The starting design is a 67-residue minibinder that lays several β-strands and a helix against a helical, largely hydrophobic patch on its target, a VpsT-like transcriptional regulator. All structures here are computed, so every effect on binding is a prediction rather than a measurement.

Target sequence: MEKPNNIARVPCSLDKSFFRYWLMFLEPFHKLTKREIDVAASFVKQRYELSKVIKDSEILDRVTMSEDTKKKVREECNITLPHFQVILGKLRKNKVIVDGKINPKFIPNINADNDAFQLLLLFELK

Starting binder: SYREELVLYKSGDKTAVLIHEIIDGKHFLTLKLRKGEKIFEIRIEFDGDYYNKAVASSKAVAAEFFQ

In silico complex, binder last:
């Protein structure tokens, strides 16, 4: 396992920008538009923050898709409820949300034990 | 092992590099962006021919990152 020493100094904040860049890089797999990526990135960010206090993955995934979380996502993205509902439909259609949870292939593996991290994601292309 | 580095952009304090590696038969792509002291780096493991699509998505990330 390799840890790049030279990236430890100034990481992107683990705010919405990081999760947005992550999903933009993966665009060929989800084919979402810019606003759809905004919403998806907000959900992935919310899941990451919830994972700090919720260790059971089944409970974590359920809370990530709760009405409370959806409200936070709408507020963070400054998006109307009707537009948000359309985007949710698209996330399900494009398999970004599968079986009522974020598809694991779009969840980055973030190691926060130091200033550097390495994301490892295995894709099975279909 | 195999390693190919593609410089997507380099001017002033801005660099964007996409690295394709094959290590022990596994494919990795690394996107490295720098703007001054601001750094964004991600590495993924993947199976299949993703490289050409990754060039386009990497340029899109870089364009927004350099803004």
């Amino acid at each position: 396992m390799e840890k790049p020493n030279n990236i430890a100094r100034v990481p992107c904040s683990l705010d919405k920008s990081f999760f947005r860049y992550w999903l933009m890089f993966l665009e060929p797999f989800h084919k979402l538009t810019k606003r759809e990526i905004d919403v998806a990135a907000s959900f992935v960010k919310q899941r990451y923050e919830l994972s700090k206090v919720i260790k059971d993955s089944e409970i974590l995934d359920r809370v990530t898709m709760s009405e409370d979380t959806k409200k936070k996502v709408r507020e963070e993205c400054n998006i109307t409820l009707p537009h948000f509902q359309v985007i949710l439909g698209k996330l399900r259609k494009n398999k970004v949300i599968v079986d009522g949870k974020i598809n694991p292939k779009f969840i980055p593996n973030i190691n926060a034990d130091n200033d550097a991290f390495q994301l490892l994601l295995l894709f099975e292309l279909k | 092992s195999y390693r190919e580095e593609l410089v997507l952009y380099k001017s002033g304090d801005k660099t964007a590099v996409l690295i394709h590696e094959i290590i022990d038969g596994k494919h990795f792509l690394t996107l490295k962006l720098r703007k001054g002291e601001k750094i964004f780096e991600i590495r993924i493991e993947f199976d299949g021919d993703y490289y050409n699509k990754a060039v386009a998505s990497s340029k899109a990330v870089a364009a927004e990152f350099f803004q």

At the center of the patch is target Phe25, surrounded by Leu18, Leu31, Ile42 and Ile44 from the binder's strands and Ser57 and Val61 from its helix. Binder Tyr50 and Ser57 hydrogen-bond to its backbone. Nearby, binder Phe40 and Phe65 meet target Tyr21, and binder Glu64 forms a salt bridge with target Arg20.

Each round mutates the parent, meaning the best binder so far.

## Round 1

Phe28Leu changes a strand 3 residue with no lasting target contact, and Ser58Leu a helix residue that grazes target Phe25. I'd call the pair a heavy loser for predicted binding. No reliable pose emerges, and the sparse original contacts do not explain the loss. The starting design stays the parent.

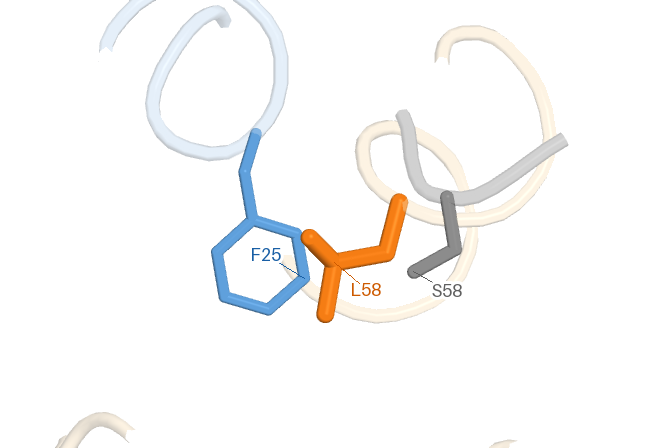
Ser58Leu overlaid on the parent's pose near target Phe25, with the old side chain gray, the new one orange and target residues blue. Only one of the repeated predictions is pictured each time, with dashes for its possible hydrogen bonds; the text follows the consensus of the predictions, so the two can differ.

## Round 2

Glu37Trp alters a loop residue with no regular target partner, while Ser57Ala replaces the helix serine bonded to the backbone of target Phe25. With both in place, the binder is predicted to fall far below the parent. Its placement is uncertain. Alanine has no hydroxyl, so a lost hydrogen bond is plausible, though the tryptophan may also matter.

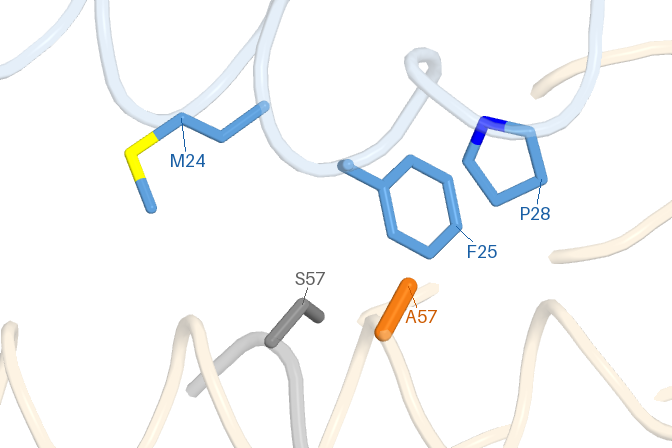
Ser57Ala beside target Met24, Phe25 and Pro28.

## Round 3

Binder Ile39, on strand 4, brushes target Val10 and Pro11, and helix residue Lys53 rests on target Pro28. What is modeled here is Ile39Lys with Lys53Gly, and it appears to impair binding severely. The new contacts cannot be assigned. Glycine removes a packing side chain and tends to loosen helices, which may contribute.

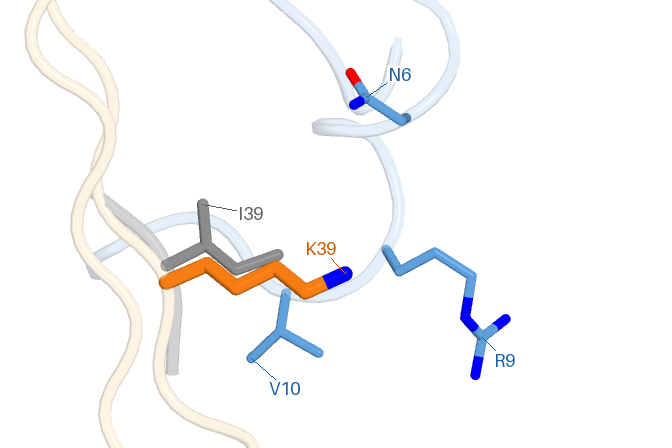
Ile39Lys overlaid on the parent's pose, near target Asn6, Arg9 and Val10.

## Round 4

On strand 4, binder Ile42 contacts target Trp22 and Phe25, while binder Phe46 has no consistent partner. Swap in Ile42Ala and Phe46Ala, and the design ends up a stronger predicted binder. It becomes the parent.

Ala42 keeps both aromatic neighbors, and Ala46 just reaches target Phe29. Binder Lys38 gains a hydrogen bond to target Tyr21, while binder Phe40 and Ser57 add contacts with target Trp22 and Pro28, respectively. Less bulk may let the sheet settle better against the target, although neither mutation can be credited alone.

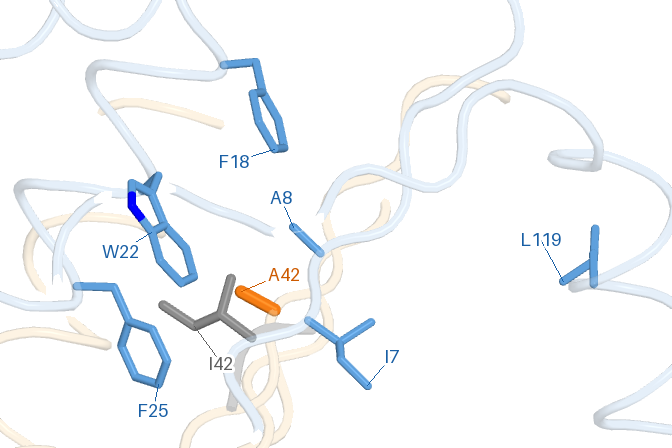
Ile42Ala among target Phe18, Trp22 and Phe25.

## Round 5

Val61Ile and Glu64Asn both lie in the helix. Val61 touches target Tyr21, Met24 and Phe25, and Glu64 touches the first two while pairing with target Arg20. So, variant versus parent: the variant is predicted to bind far more weakly. It has no dependable pose. Neutral asparagine cannot keep the salt bridge, and isoleucine may crowd the valine's site.

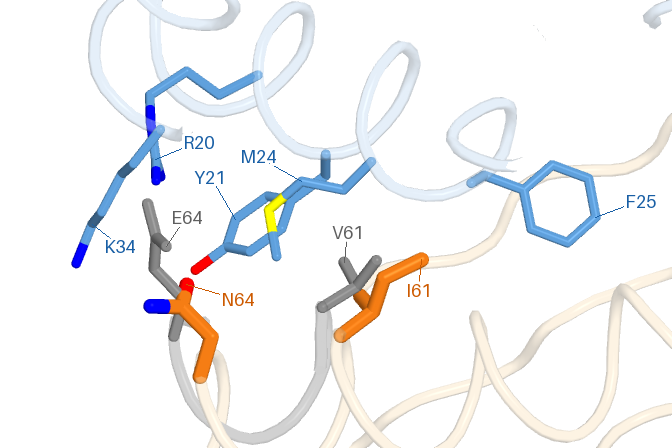
Val61Ile and Glu64Asn with target Arg20, Tyr21, Met24 and Phe25.

## Round 6

On strand 4, binder Phe40 lies against target Phe18, Tyr21 and Trp22, and binder Ile44 against target Trp22, Phe25 and Leu26. When introduced together, Phe40Tyr and Ile44Ser sharply impair predicted binding. The complex is left poorly defined. Both bring hydroxyls into hydrophobic surroundings, where shedding water is probably costly.

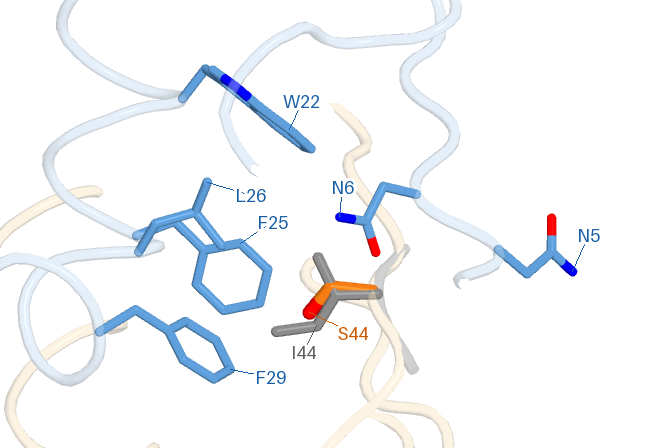
Ile44Ser overlaid on the parent's pose, near target Trp22, Phe25 and Leu26.

## Round 7

Phe40Leu replaces the ring that meets target Phe18, Tyr21 and Trp22, and Ser57Val the serine against target Phe25 and Pro28. I'd call this combination a loser for predicted binding, by a wide margin.

The binder shifts. Leu40 misses target Trp22, and Val57 keeps its neighbors but lacks the hydrogen bond. Binder Tyr50 gains packing against target Phe25 as binder Leu18 loses it, and binder Glu64 stops packing against target Arg20. The missing ring and hydroxyl may both contribute.

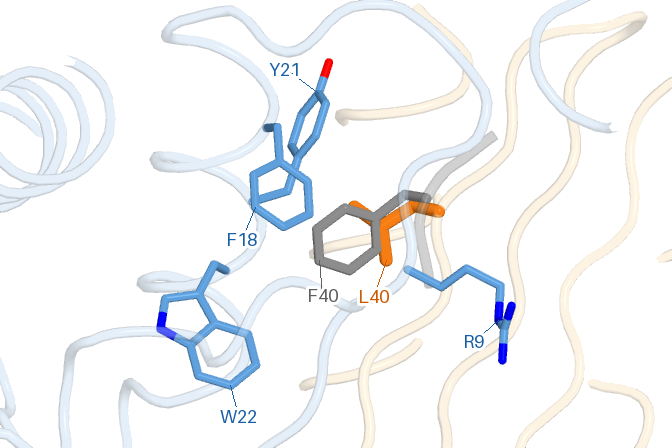
Phe40Leu facing target Phe18, Tyr21 and Trp22.

## Round 8

Phe40Met changes the same contact with the target's three aromatics, alongside Phe28Val, off the interface on strand 3. With these in place, the modeled binder greatly underperforms the parent.

Val28 stays uninvolved, and Met40 loses target Trp22. Binder Leu18 and Glu64 lose packing as in round 7, binder Lys38 loses its hydrogen bond, and binder Lys53 approaches the similarly charged target Lys31. Methionine, like leucine, seems unable to span the aromatic cluster.

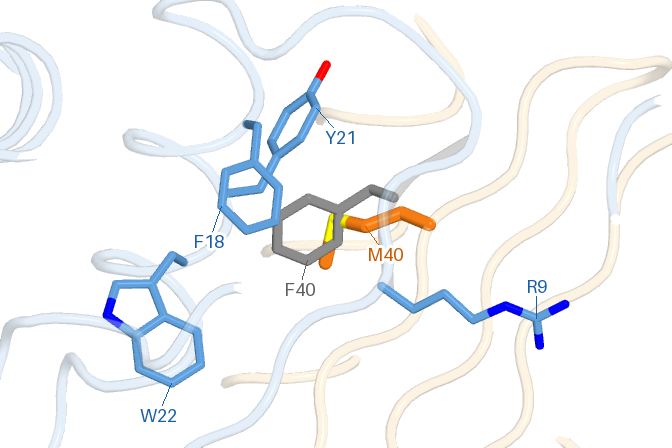
Phe40Met facing target Phe18, Tyr21 and Trp22.

## Round 9

Binder Phe40 and Val61 meet target Tyr21 and its neighbors from sheet and helix. The modeled change is Phe40Thr with Val61Tyr, and it appears to weaken binding greatly. No trustworthy arrangement results. Threonine may be too small and polar for one site, and tyrosine too large for the other.

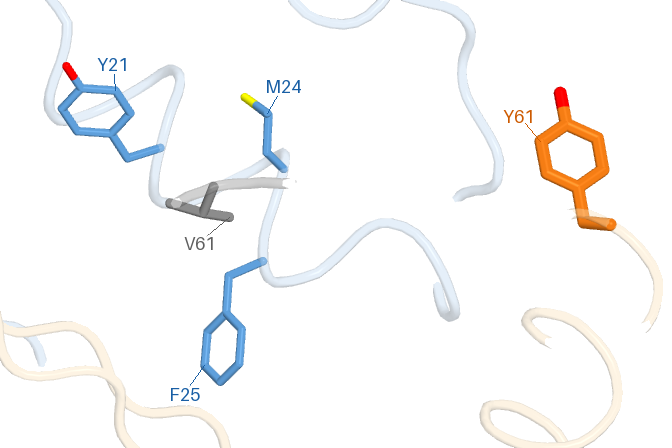
Val61Tyr overlaid on the parent's pose, near target Tyr21, Met24 and Phe25.

## Round 10

Binder Ala42 sits against target Trp22 and Phe25, and helix residue Phe65 against target Tyr21. Swap in Ala42Trp and Phe65Ser, and predicted binding ends up far weaker. The pose is unresolved, but tryptophan probably overfills the alanine's space, while serine gives up an aromatic contact.

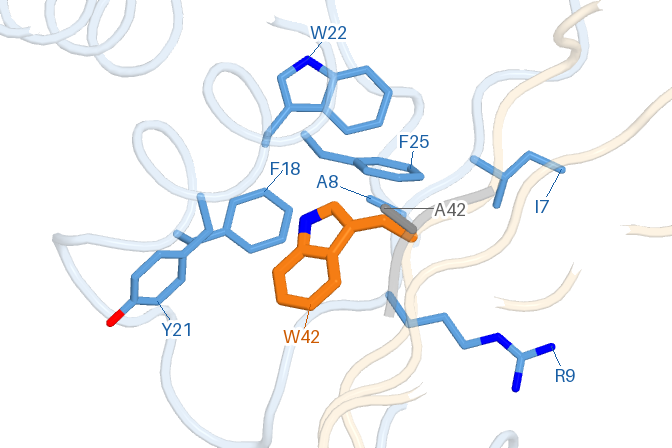
Ala42Trp overlaid on the parent's pose, near target Tyr21, Trp22 and Phe25.

## Round 11

Phe40Leu returns at the aromatic cluster, now with Tyr50Asp. In the helix, Tyr50 contacts target Pro28 and Phe29 and bonds to the backbone of target Phe25. Variant versus parent, then: the variant is expected to bind much more weakly. Its contacts are uncertain. Short, charged aspartate likely suits this nonpolar surface poorly, adding to any cost from leucine.

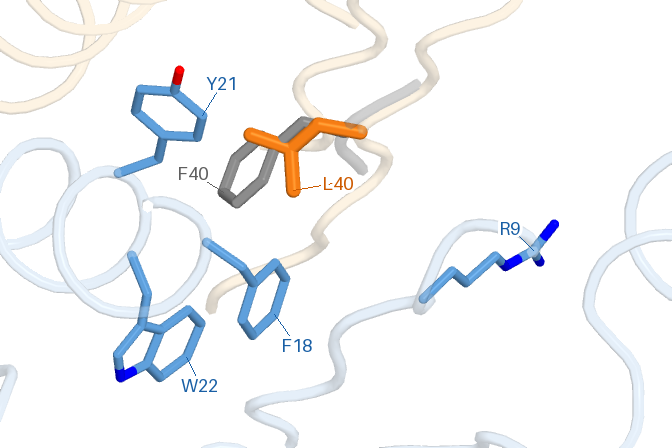
Phe40Leu overlaid on the parent's pose, near target Phe18, Tyr21 and Trp22.

## Round 12

Phe40Val and Ser57Ile revisit the binder's contact with the aromatic cluster and its serine hydrogen bond to target Phe25. Introduced together, they strongly impair computed binding. No convincing pose is found. As in round 7, aliphatic groups replace a ring and a hydroxyl, suggesting that hydrophobicity alone is insufficient.

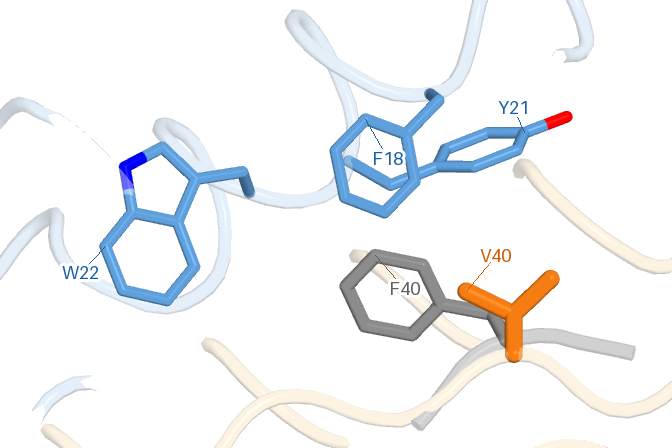
Phe40Val overlaid on the parent's pose, near target Phe18, Tyr21 and Trp22.

## Round 13

Leu31Tyr and Arg34Trp both fall on strand 3, where Leu31 touches target Phe25 and Arg34 has no persistent target contact. I'd call this pair a major loser for predicted binding. The binder cannot be placed with confidence. Tyrosine may crowd target Phe25, though its effect cannot be separated from the tryptophan's.

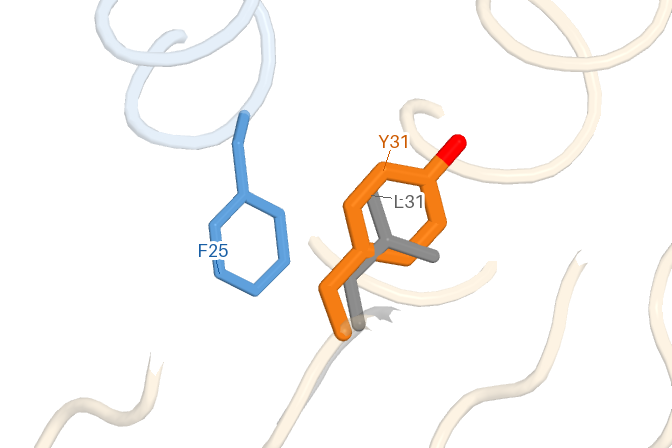
Leu31Tyr overlaid on the parent's pose, beside target Phe25.

## Round 14

Ala42Ser changes the residue against target Trp22 and Phe25, and Lys53Glu reverses the charge beside target Pro28. With both in place, the binder is predicted to trail the parent badly. There is no clear pose. Serine is close to alanine in size, so position 42 may need to be nonpolar as well as small, unless the charge reversal is responsible.

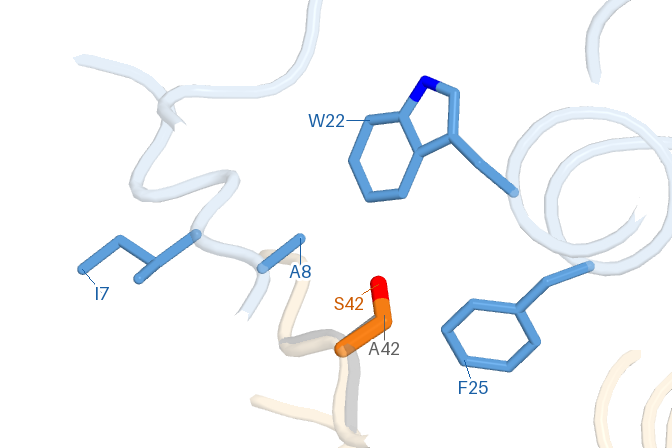
Ala42Ser overlaid on the parent's pose, near target Trp22 and Phe25.

## Round 15

Binder Ile39 and Ala46, on strand 4, only skim target Pro11 and Phe29, respectively. What is modeled is Ile39Trp with Ala46Leu, and it appears to impair binding greatly.

Trp39 now lies along target Arg9, Val10 and Pro11, while Leu46 makes no stable contact. Binder Tyr50 loses its hydrogen bond, and binder Lys53 nears the positive target Lys31. The added contact at the edge may come at the expense of the central fit.

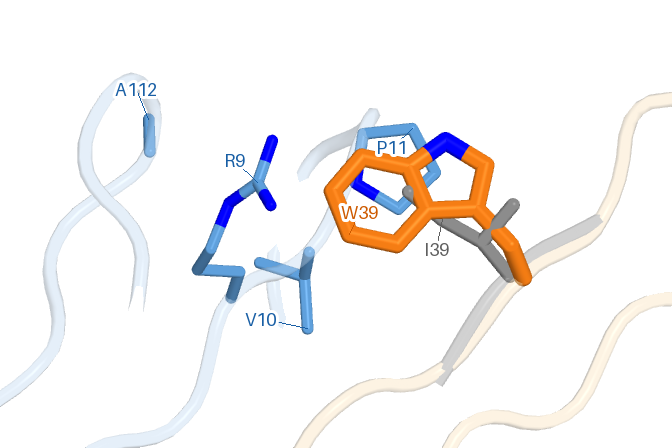
Ile39Trp near target Arg9, Val10 and Pro11, with the parent overlaid on the new pose.

## Round 16

Binder Leu29, on strand 3, lightly touches target Phe25, and helix residue Ala54 has no sustained target contact. Swap in Leu29Phe and Ala54Ile, and the design ends up a far stronger predicted binder. It becomes the parent.

In a shifted pose, Ile54 presses against target Phe25 and Phe29, while the binder's own Phe29 still only grazes target Phe25. Binder Ala46 settles onto target Phe29, and binder Tyr50 loses its hydrogen bond. Fuller hydrophobic packing likely outweighs that loss, though the two mutations are not tested separately.

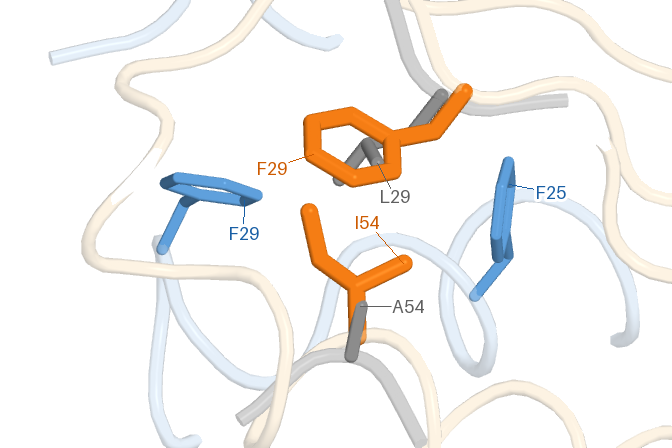
Ala54Ile and Leu29Phe beside target Phe25 and Phe29.

## Round 17

Leu31Val and Val61Trp change two residues touching target Phe25, with Val61 also meeting target Tyr21 and Met24. So, against the new parent: the variant is predicted to bind far more weakly. Its position is unsettled. Valine may leave a gap on the strand, while tryptophan probably exceeds the room beside the helix.

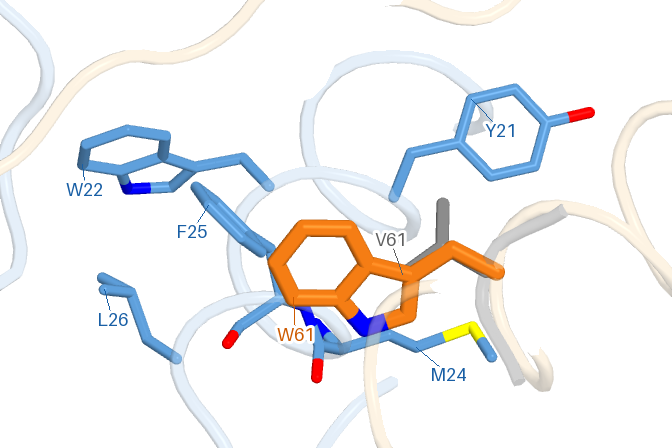
Val61Trp overlaid on the parent's pose, near target Tyr21, Met24 and Phe25.

## What the target wants

The best design is that of round 16, carrying Leu29Phe, Ile42Ala, Phe46Ala and Ala54Ile. Its predicted binding is far better than the start's, and its interface is confidently modeled.

Final binder: SYREELVLYKSGDKTAVLIHEIIDGKHFFTLKLRKGEKIFEARIEADGDYYNKIVASSKAVAAEFFQ

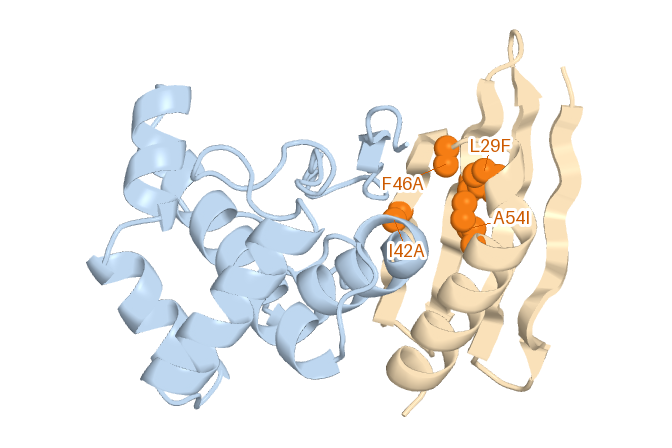
The final complex, with the target pale blue, the binder pale orange and side chains that differ from the start as orange spheres.

The predictions favor a fitted hydrophobic enclosure for target Phe25, built from binder Leu18, Leu31, Ala42, Ile44, Ile54 and Val61. Size appears to matter at each site: alanine at 42 and 46, a larger branched side chain at 54 (tested only with phenylalanine at 29), and compact valine at 61. They also favor phenylalanine at 40, spanning target Phe18, Tyr21 and Trp22. Binder Tyr50 covers target Pro28 and Phe29, and binder Phe65 adds a ring against target Tyr21.

Polar contacts complete the modeled interface. Binder Ser57 bonds to the backbone of target Phe25, binder Lys38 bonds to target Tyr21, and binder Glu64 pairs with target Arg20. Binder Arg43 and Glu45 make backbone-to-backbone hydrogen bonds with target Leu120 and Leu125, although Glu45 lies near the like-charged target Glu124.

The predictions disfavor extra bulk at binder positions 42 and 61, polar groups in the hydrophobic center, and replacing Phe40 or Ser57. Because every mutation is tested with a partner, each preference at a single position remains an inference.